# Designing a nanobody against an acyl dehydratase

The target is an acyl dehydratase from the Terrabacteria group.

Target sequence: MTAAAGPLLEDFHAGDVITTMGRTIAEADLLAFVQLTGLFEELWLDAGKAARTGLYQGRLVPGYLTLSFAEGLVVLAGAMRNAVGMLGVTDVSWKAPVSVGDTIHAEVEVVEARPSAKPDRGVVRLRHRVVNQDGALVLEYFSARLIRTAAGVPS

Starting nanobody, numbered sequentially rather than by an antibody scheme: QVQLVETGGGLVQAGGSLRLSCAASGNILRLGIMGWYRQAPGKQRELVAAIASNGLTKYADSVQGRFTISRDNAKNAVYLQMNSLTPEDTAVYFCNALGLSEAEGGRIVEYWGQGTQVTVSS

The two are predicted to dock like this:
Amino acid sequence: MTAAAGPLLEDFHAGDVITTMGRTIAEADLLAFVQLTGLFEELWLDAGKAARTGLYQGRLVPGYLTLSFAEGLVVLAGAMRNAVGMLGVTDVSWKAPVSVGDTIHAEVEVVEARPSAKPDRGVVRLRHRVVNQDGALVLEYFSARLIRTAAGVPS
Amino acid sequence: QVQLVETGGGLVQAGGSLRLSCAASGNILRLGIMGWYRQAPGKQRELVAAIASNGLTKYADSVQGRFTISRDNAKNAVYLQMNSLTPEDTAVYFCNALGLSEAEGGRIVEYWGQGTQVTVSS
């Protein structure tokens, strides 16, 4: 049998940086996300109203959409293939607005990788910096995940 | 070429009821969110109620418990049952729908009706 694909606990070192691909937020993504989640806010349902505030250009997206997409980008980067649980998301801060048509990517730093009480898994803490096409920070947060160790991989 | 046509407006006494109807016509493949907005004289247009294609709804605080939105996806129609009306509900009511335009590469298009007057006398 092949070894487990993707990084194990032992492959994560404090200070490592994972840079994800970019994802452009499509019009269809916003419409689907609002309908799925119930986040019916006029700021993104009525573009004319948002424009009249003078604060925003284009059609804004919910902050939770940006957070959800940022997590998806980490998964697509292949870094979480040996994750067996999410322990938490903390210190979430939305730094700038995001609109339909913006492209985001994540720069993810390993803050800590440590063993747990169980030898087959450990904890990785990550700092996520989400930036737009202009290099501006739009979202920052921390996550903690349970990741399989080498001891937990069948031979 | 989606057209929204509202019906059911009119004059009603305070405490009364009205039912607004709106049907979409034209080249309609899939409408997402449908809803009702209203605009009183000198005021900005405001959301009254919205309904997703899966039936999930939202109401403005001022109408919660008194108004009920519903839709018929087969007819591309949306309805607003308005009960316990007060003079503060007097406005032009606009049907609204958000959909994706195939011709514009999947862009969101906002469709708006011409509006129907609701007048609630004391």
């Amino acid at each position: 049998m092949t070894a487990a694909a993707g990084p194990l606990l032992e492959d994560f070192h404090a200070g490592d940086v994972i840079t994800t691909m970019g994802r452009t937020i499509a019009e269809a993504d916003l419409l689907a996300f609002v309908q799925l989640t119930g986040l019916f806010e006029e700021l993104w349902l009525d573009a004319g109203k948002a424009a009249r505030t003078g604060l925003y250009q284009g059609r804004l997206v919910p902050g939770y959409l940006t957070l959800s997409f940022a997590e998806g980008l980490v998964v697509l980067a292949g870094a979480m293939r040996n994750a067996v649980g999410m322990l938490g998301v903390t210190d979430v801060s939305w730094k700038a607005p995001v609109s339909v048509g913006d492209t985001i990517h994540a720069e993810v730093e390993v803050v800590e990788a440590r063993p747990s009480a169980k030898p087959d898994r450990g904890v990785v803490r990550l700092r996520h910096r989400v930036v737009n096409q202009d290099g501006a920070l739009v979202l920052e947060y921390f996550s903690a995940r349970l990741i399989r160790t080498a001891a937990g991989v069948p031979s | 070429q989606v057209q929204l046509v509202e019906t059911g407006g009119g004059l009603v006494q305070a405490g009364g009821s009205l039912r607004l109807s709106c049907a979409a016509s034209g080249n309609i493949l899939r409408l997402g969110i449908m809803g009702w907005y209203r605009q009183a004289p000198g005021k900005q247009r405001e959301l009254v109620a919205a309904i997703a294609s899966n039936g999930l709804t939202k109401y403005a605080d001022s109408v919660q418990g008194r108004f009920t939105i519903s839709r018929d996806n087969a007819k591309n129609a949306v309805y607003l049952q308005m009960n316990s009306l007060t003079p503060e509900d007097t406005a032009v009511y606009f049907c609204n729908a958000l959909g994706l335009s195939e011709a514009e590469g999947g862009r969101i298009v906002e469709y708006w009706g011409q509006g129907t007057q609701v007048t609630v006398s004391s």

All structures and effects here come from comparing computer predictions of the interface, and none is measured.

## The CDR3 and CDR2 loops

What happens with R107K, in the binder's CDR3?

The predicted effect is positive. R107 lies against target E27 and forms a salt bridge with it, while K107 keeps the contact without the bridge. Elsewhere, binder R45 gains a backbone hydrogen bond to target K49, and binder A50 meets target F40. Lysine may let the nanobody settle more comfortably while keeping a positive charge near the glutamate. This variant becomes the template, the best design so far, on which further swaps are made.

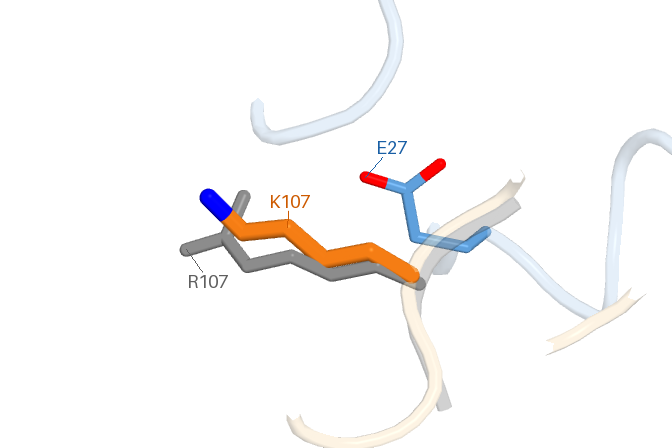
R107K beside target E27, with the old side chain in gray, the new one in orange and the target in blue. In every panel, a dashed line is a polar contact in that particular model; the text goes by what most predictions agree on, which may be fewer bonds.

What does T57I do in CDR2?

Predicted affinity is essentially unchanged. T57 only grazes target F40, and I57 has no lasting contact with the target, so the added hydrophobic surface probably has nothing to cover. Binder A50 loses its contact with target F40 at no evident cost. The template keeps T57.

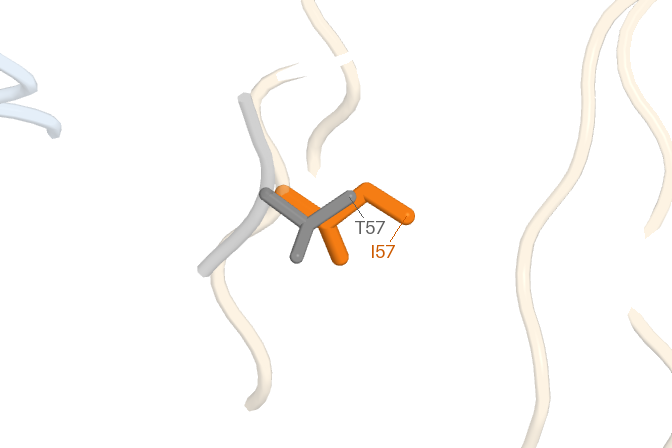
T57I, with no target residue near enough to be drawn.

How do the neighboring CDR2 swaps A52L and S53G fare together?

The variant is predicted to bind far worse. In the template, A52 rests against target Q35 and F40, and S53 hydrogen-bonds to that glutamine through both backbone and side chain. The variant cannot be placed reliably on the target, so its contacts are unknown. Leucine may be too bulky here, or glycine may loosen the loop, but the pairing leaves this open. Neither swap is kept.

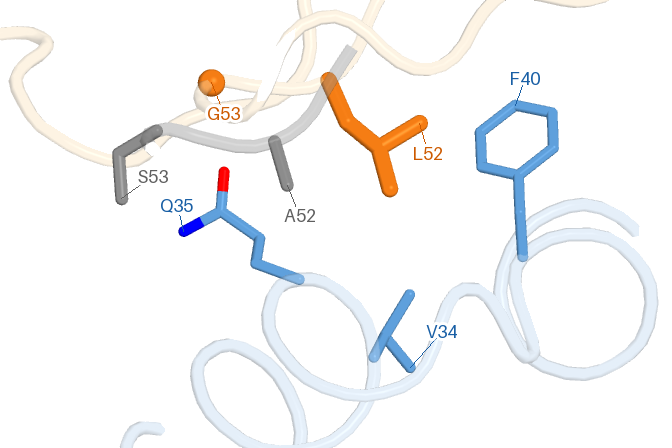
A52L and S53G with target V34, Q35 and F40.

What if CDR3 takes L100V and E110L?

Predicted affinity decreases sharply, and no dependable binding arrangement emerges. The template's L100 covers target E27, A28 and L31, while its E110 forms a salt bridge with target R59 and a hydrogen bond to the backbone of target A47. Valine has a shorter reach than leucine, and leucine cannot make glutamate's polar bonds. Either loss could matter, and the template stands.

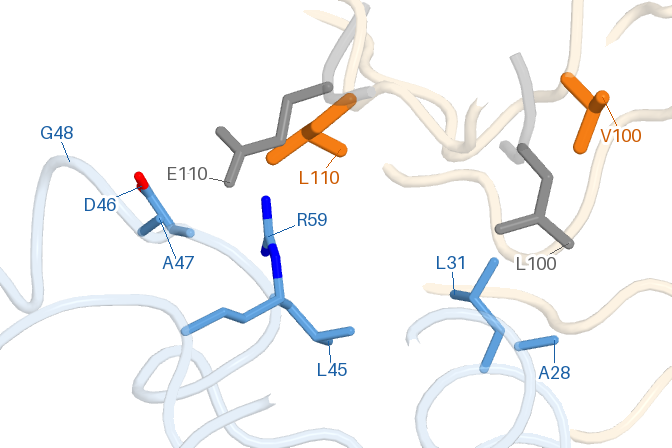
L100V and E110L laid onto the template's pose, with target A28, L31, L45, D46, A47, G48 and R59.

## Around target Q35 and E27

What comes of pairing A52D in CDR2 with G106L in CDR3?

This variant comes out behind in the prediction. D52 still lies against target Q35 and F40. G106 only brushes target E27, and L106 does little more, skimming target E27 and A28. However, binder I33 loses contact with target V34, and the backbone hydrogen bonds from binder S53 to target Q35 and from binder R45 to target K49 disappear. A charged group beside the phenylalanine ring may unsettle the fit, though A52D is not tested alone. Both swaps are dropped.

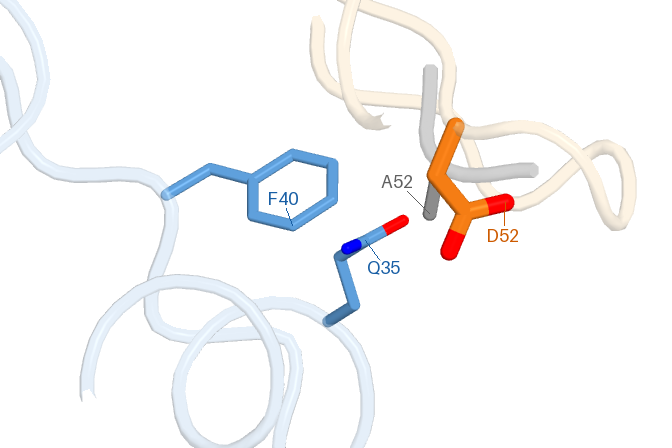
A52D beside target Q35 and F40.

How does K107E, a charge reversal in CDR3, play out?

The predicted effect is strongly negative. K107 sits against target E27, whereas the glutamate variant finds no trustworthy position on the target. Repulsion between the acidic side chains is the likely cause, since the positive arginine and lysine are both accommodated here. K107 stays.

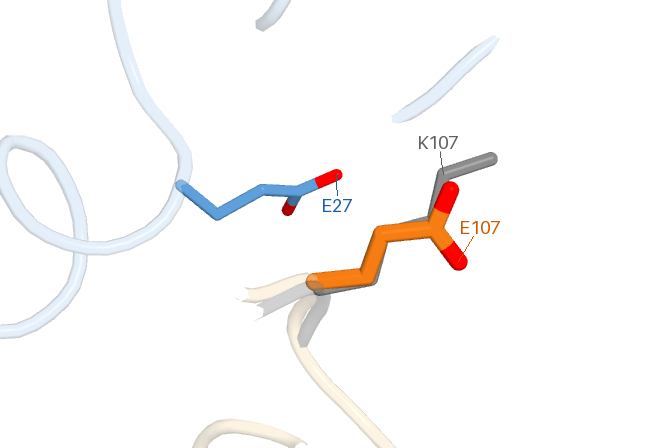
K107E beside target E27.

What does L56H bring to CDR2?

Predicted affinity decreases. L56 lies across target G38 and F40. Histidine keeps the phenylalanine contact and adds a hydrogen bond to the backbone of target Q35, but it leaves target G38, and binder I108 loses target L30. The new bond apparently does not repay the loss of leucine's nonpolar fit against this loop, so the template keeps L56.

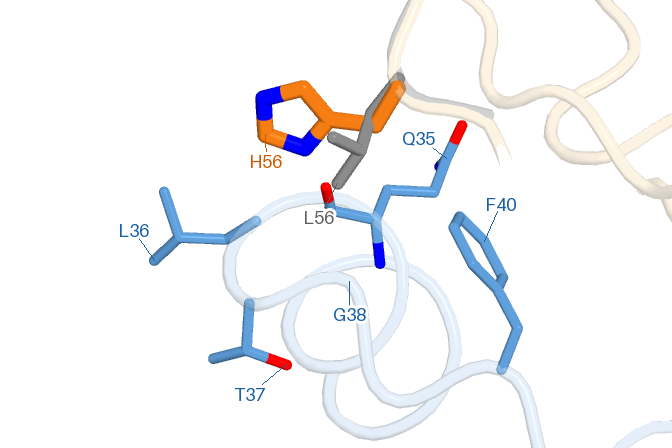
L56H with target Q35, L36, T37, G38 and F40.

What about S53A in CDR2 together with G106R in CDR3?

The variant comes out about level in the prediction. A53 retains the backbone hydrogen bond to target Q35 but lacks the one made by serine's hydroxyl. R106, like the glycine before it, hardly reaches target E27, and binder A50 slips away from target F40. The hydroxyl seems dispensable, unless the swaps offset each other. The template is unchanged.

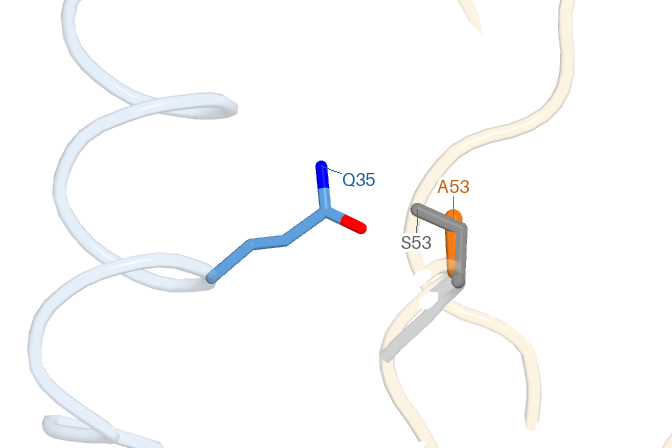
S53A beside target Q35.

How does the interface respond to L100H in CDR3?

The nanobody is predicted to bind much worse. L100 nestles against E27, A28 and L31 on a target helix, while H100 manages only a faint touch on target A28. Binder Y37 gains contact with target D46, but binder R45 loses its backbone bond to target K49, and binder A50 and I108 part from target F40 and R59, respectively. A flat, polar ring seems a poor match for a patch formed partly by alanine and leucine. L100 remains.

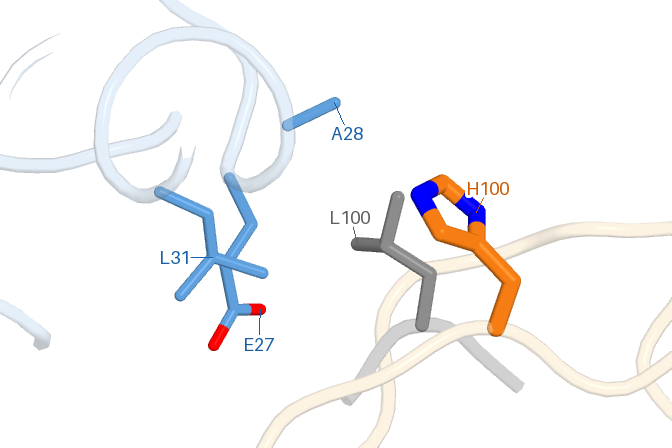
L100H with target E27, A28 and L31.

## CDR1 and CDR3 along the target helix

What is the effect of I33Y in CDR1?

Predicted affinity decreases steeply. I33 fits among target L31, V34, Q35 and F40, a largely hydrophobic spot where the helix meets a loop. With tyrosine, the prediction settles on no credible complex. The larger ring and its hydroxyl probably cannot fit where isoleucine does, and the swap is discarded.

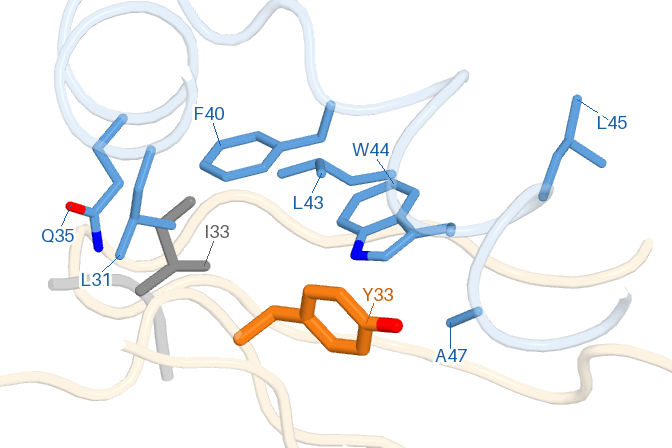
I33Y among target L31, Q35, F40, L43, W44, L45 and A47.

Where do G32P in CDR1 and S53N in CDR2 lead?

The pair comes out ahead in the prediction. G32 scarcely meets target Q35, whereas P32 presses against it. Meanwhile, N53 gives up serine's hydrogen bonds to that glutamine and only brushes it. Proline adds nonpolar surface and may stiffen CDR1, but neither swap is isolated, so the credit belongs to the pair. Both join K107 in the template.

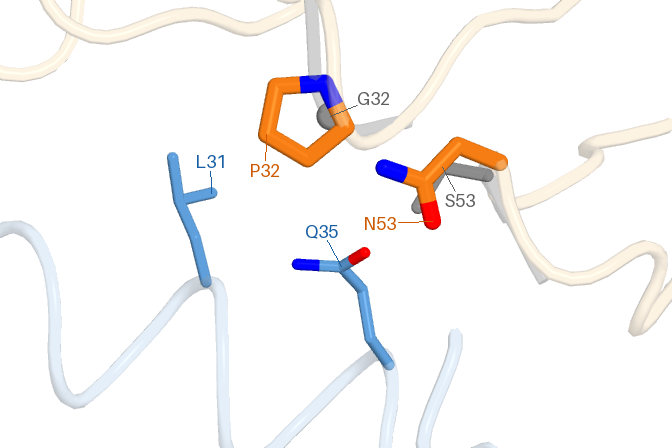
G32P and S53N with target L31 and Q35.

What follows from K107Y and I108V, side by side in CDR3?

The predicted effect is large and negative, with the binder's placement too uncertain to read contacts from. In the template, K107 touches target E27, while I108 makes a backbone hydrogen bond to that glutamate and lies against target E27, L30, L31 and R59. Tyrosine removes the positive charge and valine shortens a well-surrounded side chain, so either could be responsible. Neither is carried forward.

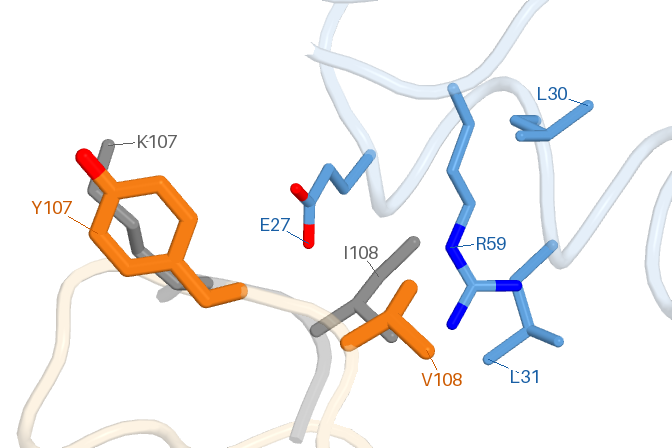
K107Y and I108V with target E27, L30, L31 and R59.

## The target loop from F40 to L45

What does A52G do in CDR2?

Predicted affinity increases. A52 rests on target F40, while G52 only skims target Q35 and F40. The gains appear in CDR1, where binder P32 now meets target L31, and binder I33 picks up target L31 and L45 relative to the template. Removing the methyl group may let the neighboring loop sit closer. That reading also fits the setbacks with the larger leucine and aspartate, though each came with another swap. G52 enters the template.

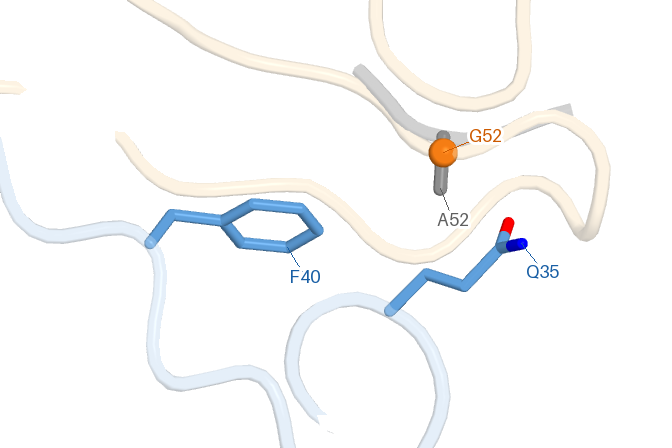
A52G beside target Q35 and F40.

How does K58G in CDR2 combine with K107E in CDR3?

The variant is predicted to bind worse. K58 lies along target F40, hydrogen-bonds to its backbone and forms a salt bridge with target E41. Glycine leaves only a slight touch on the phenylalanine, and E107 largely loses lysine's contact with target E27. Binder I33 also loses target L45, and binder Y37 trades target E42 for D46.

Both swaps remove a positive charge near a target glutamate, which plausibly explains the decline. It is milder than that of K107E alone on an earlier template, and the contacts do not show why. Both lysines stay.

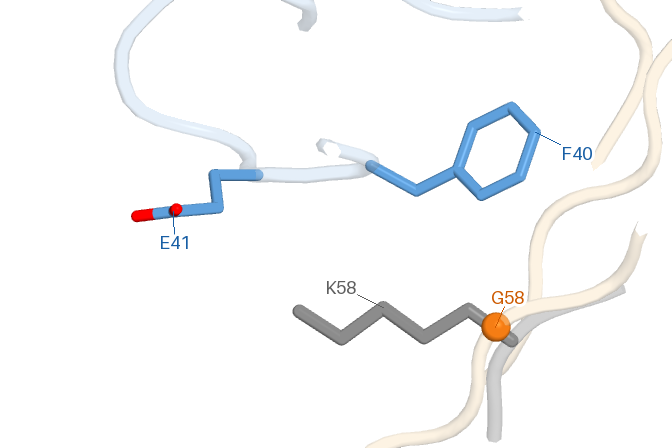
K58G beside target F40 and E41.

What happens when CDR3 takes L98T?

It comes out far behind in the prediction. L98 spans target L31 and L45, and the shorter, more polar threonine hardly reaches either. Binder L56 loses target G38, binder E110 no longer lies snugly against target R59, and binder N53, whose backbone bonds to target Q35 in the current template, bonds through its side chain instead. Leucine's hydrophobic bridge between helix and loop probably steadies the wider interface. The swap is not kept.

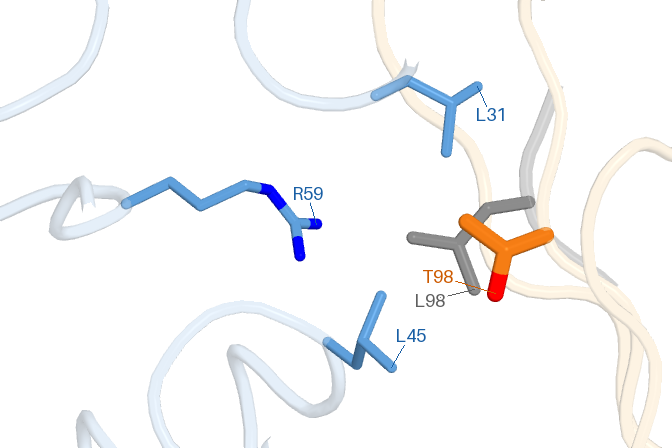
L98T with target L31, L45 and R59.

## The interface as a whole

The best design carries G32P, A52G, S53N and R107K. It is predicted to bind far better than the starting nanobody, with moderate confidence in the modelled interface.

Its sequence: QVQLVETGGGLVQAGGSLRLSCAASGNILRLPIMGWYRQAPGKQRELVAAIGNNGLTKYADSVQGRFTISRDNAKNAVYLQMNSLTPEDTAVYFCNALGLSEAEGGKIVEYWGQGTQVTVSS

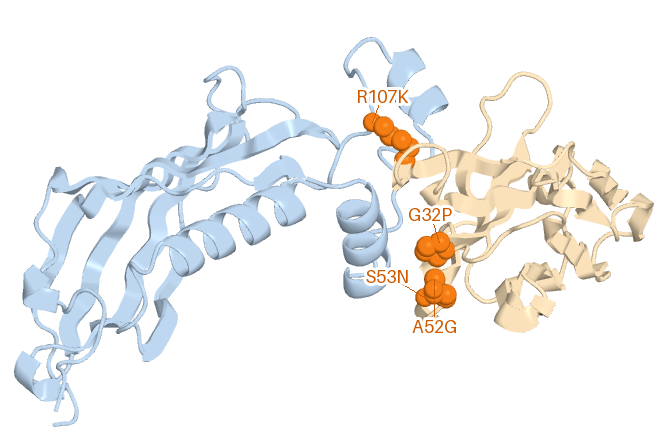
The whole final complex, with the target in pale blue, the binder in pale orange and the side chains that differ from the start as orange spheres.

What does this target want from a binder?

The predictions favor medium-sized aliphatic side chains over the patch formed by target L31, V34, F40 and L45. Binder I33, L56, L98 and L100 supply them, and a single swap to a ring or a smaller polar residue lowers predicted affinity at each. Binder I108 also lies on the target helix, though its contribution is not isolated. Nearby, the predictions favor glycine at binder position 52, and P32 with N53 as a pair.

Around this patch, they favor complementary charges. The clearest case is binder K107 beside target E27, where lysine is preferred even to arginine. Binder K58 with target E41 and binder E110 with target R59 fit the pattern, on the weaker evidence of paired swaps. In the binder's framework, R45 forms a salt bridge with target D46 and L47 contacts target E42, but neither is varied. Binder positions 57 and 106 hardly engage the target and show no sign of gain.

The predictions argue against added bulk at binder positions 33 and 52, a negative charge at 107, and polar replacements for the leucines at 56, 98 and 100, even when the replacement offers a new hydrogen bond.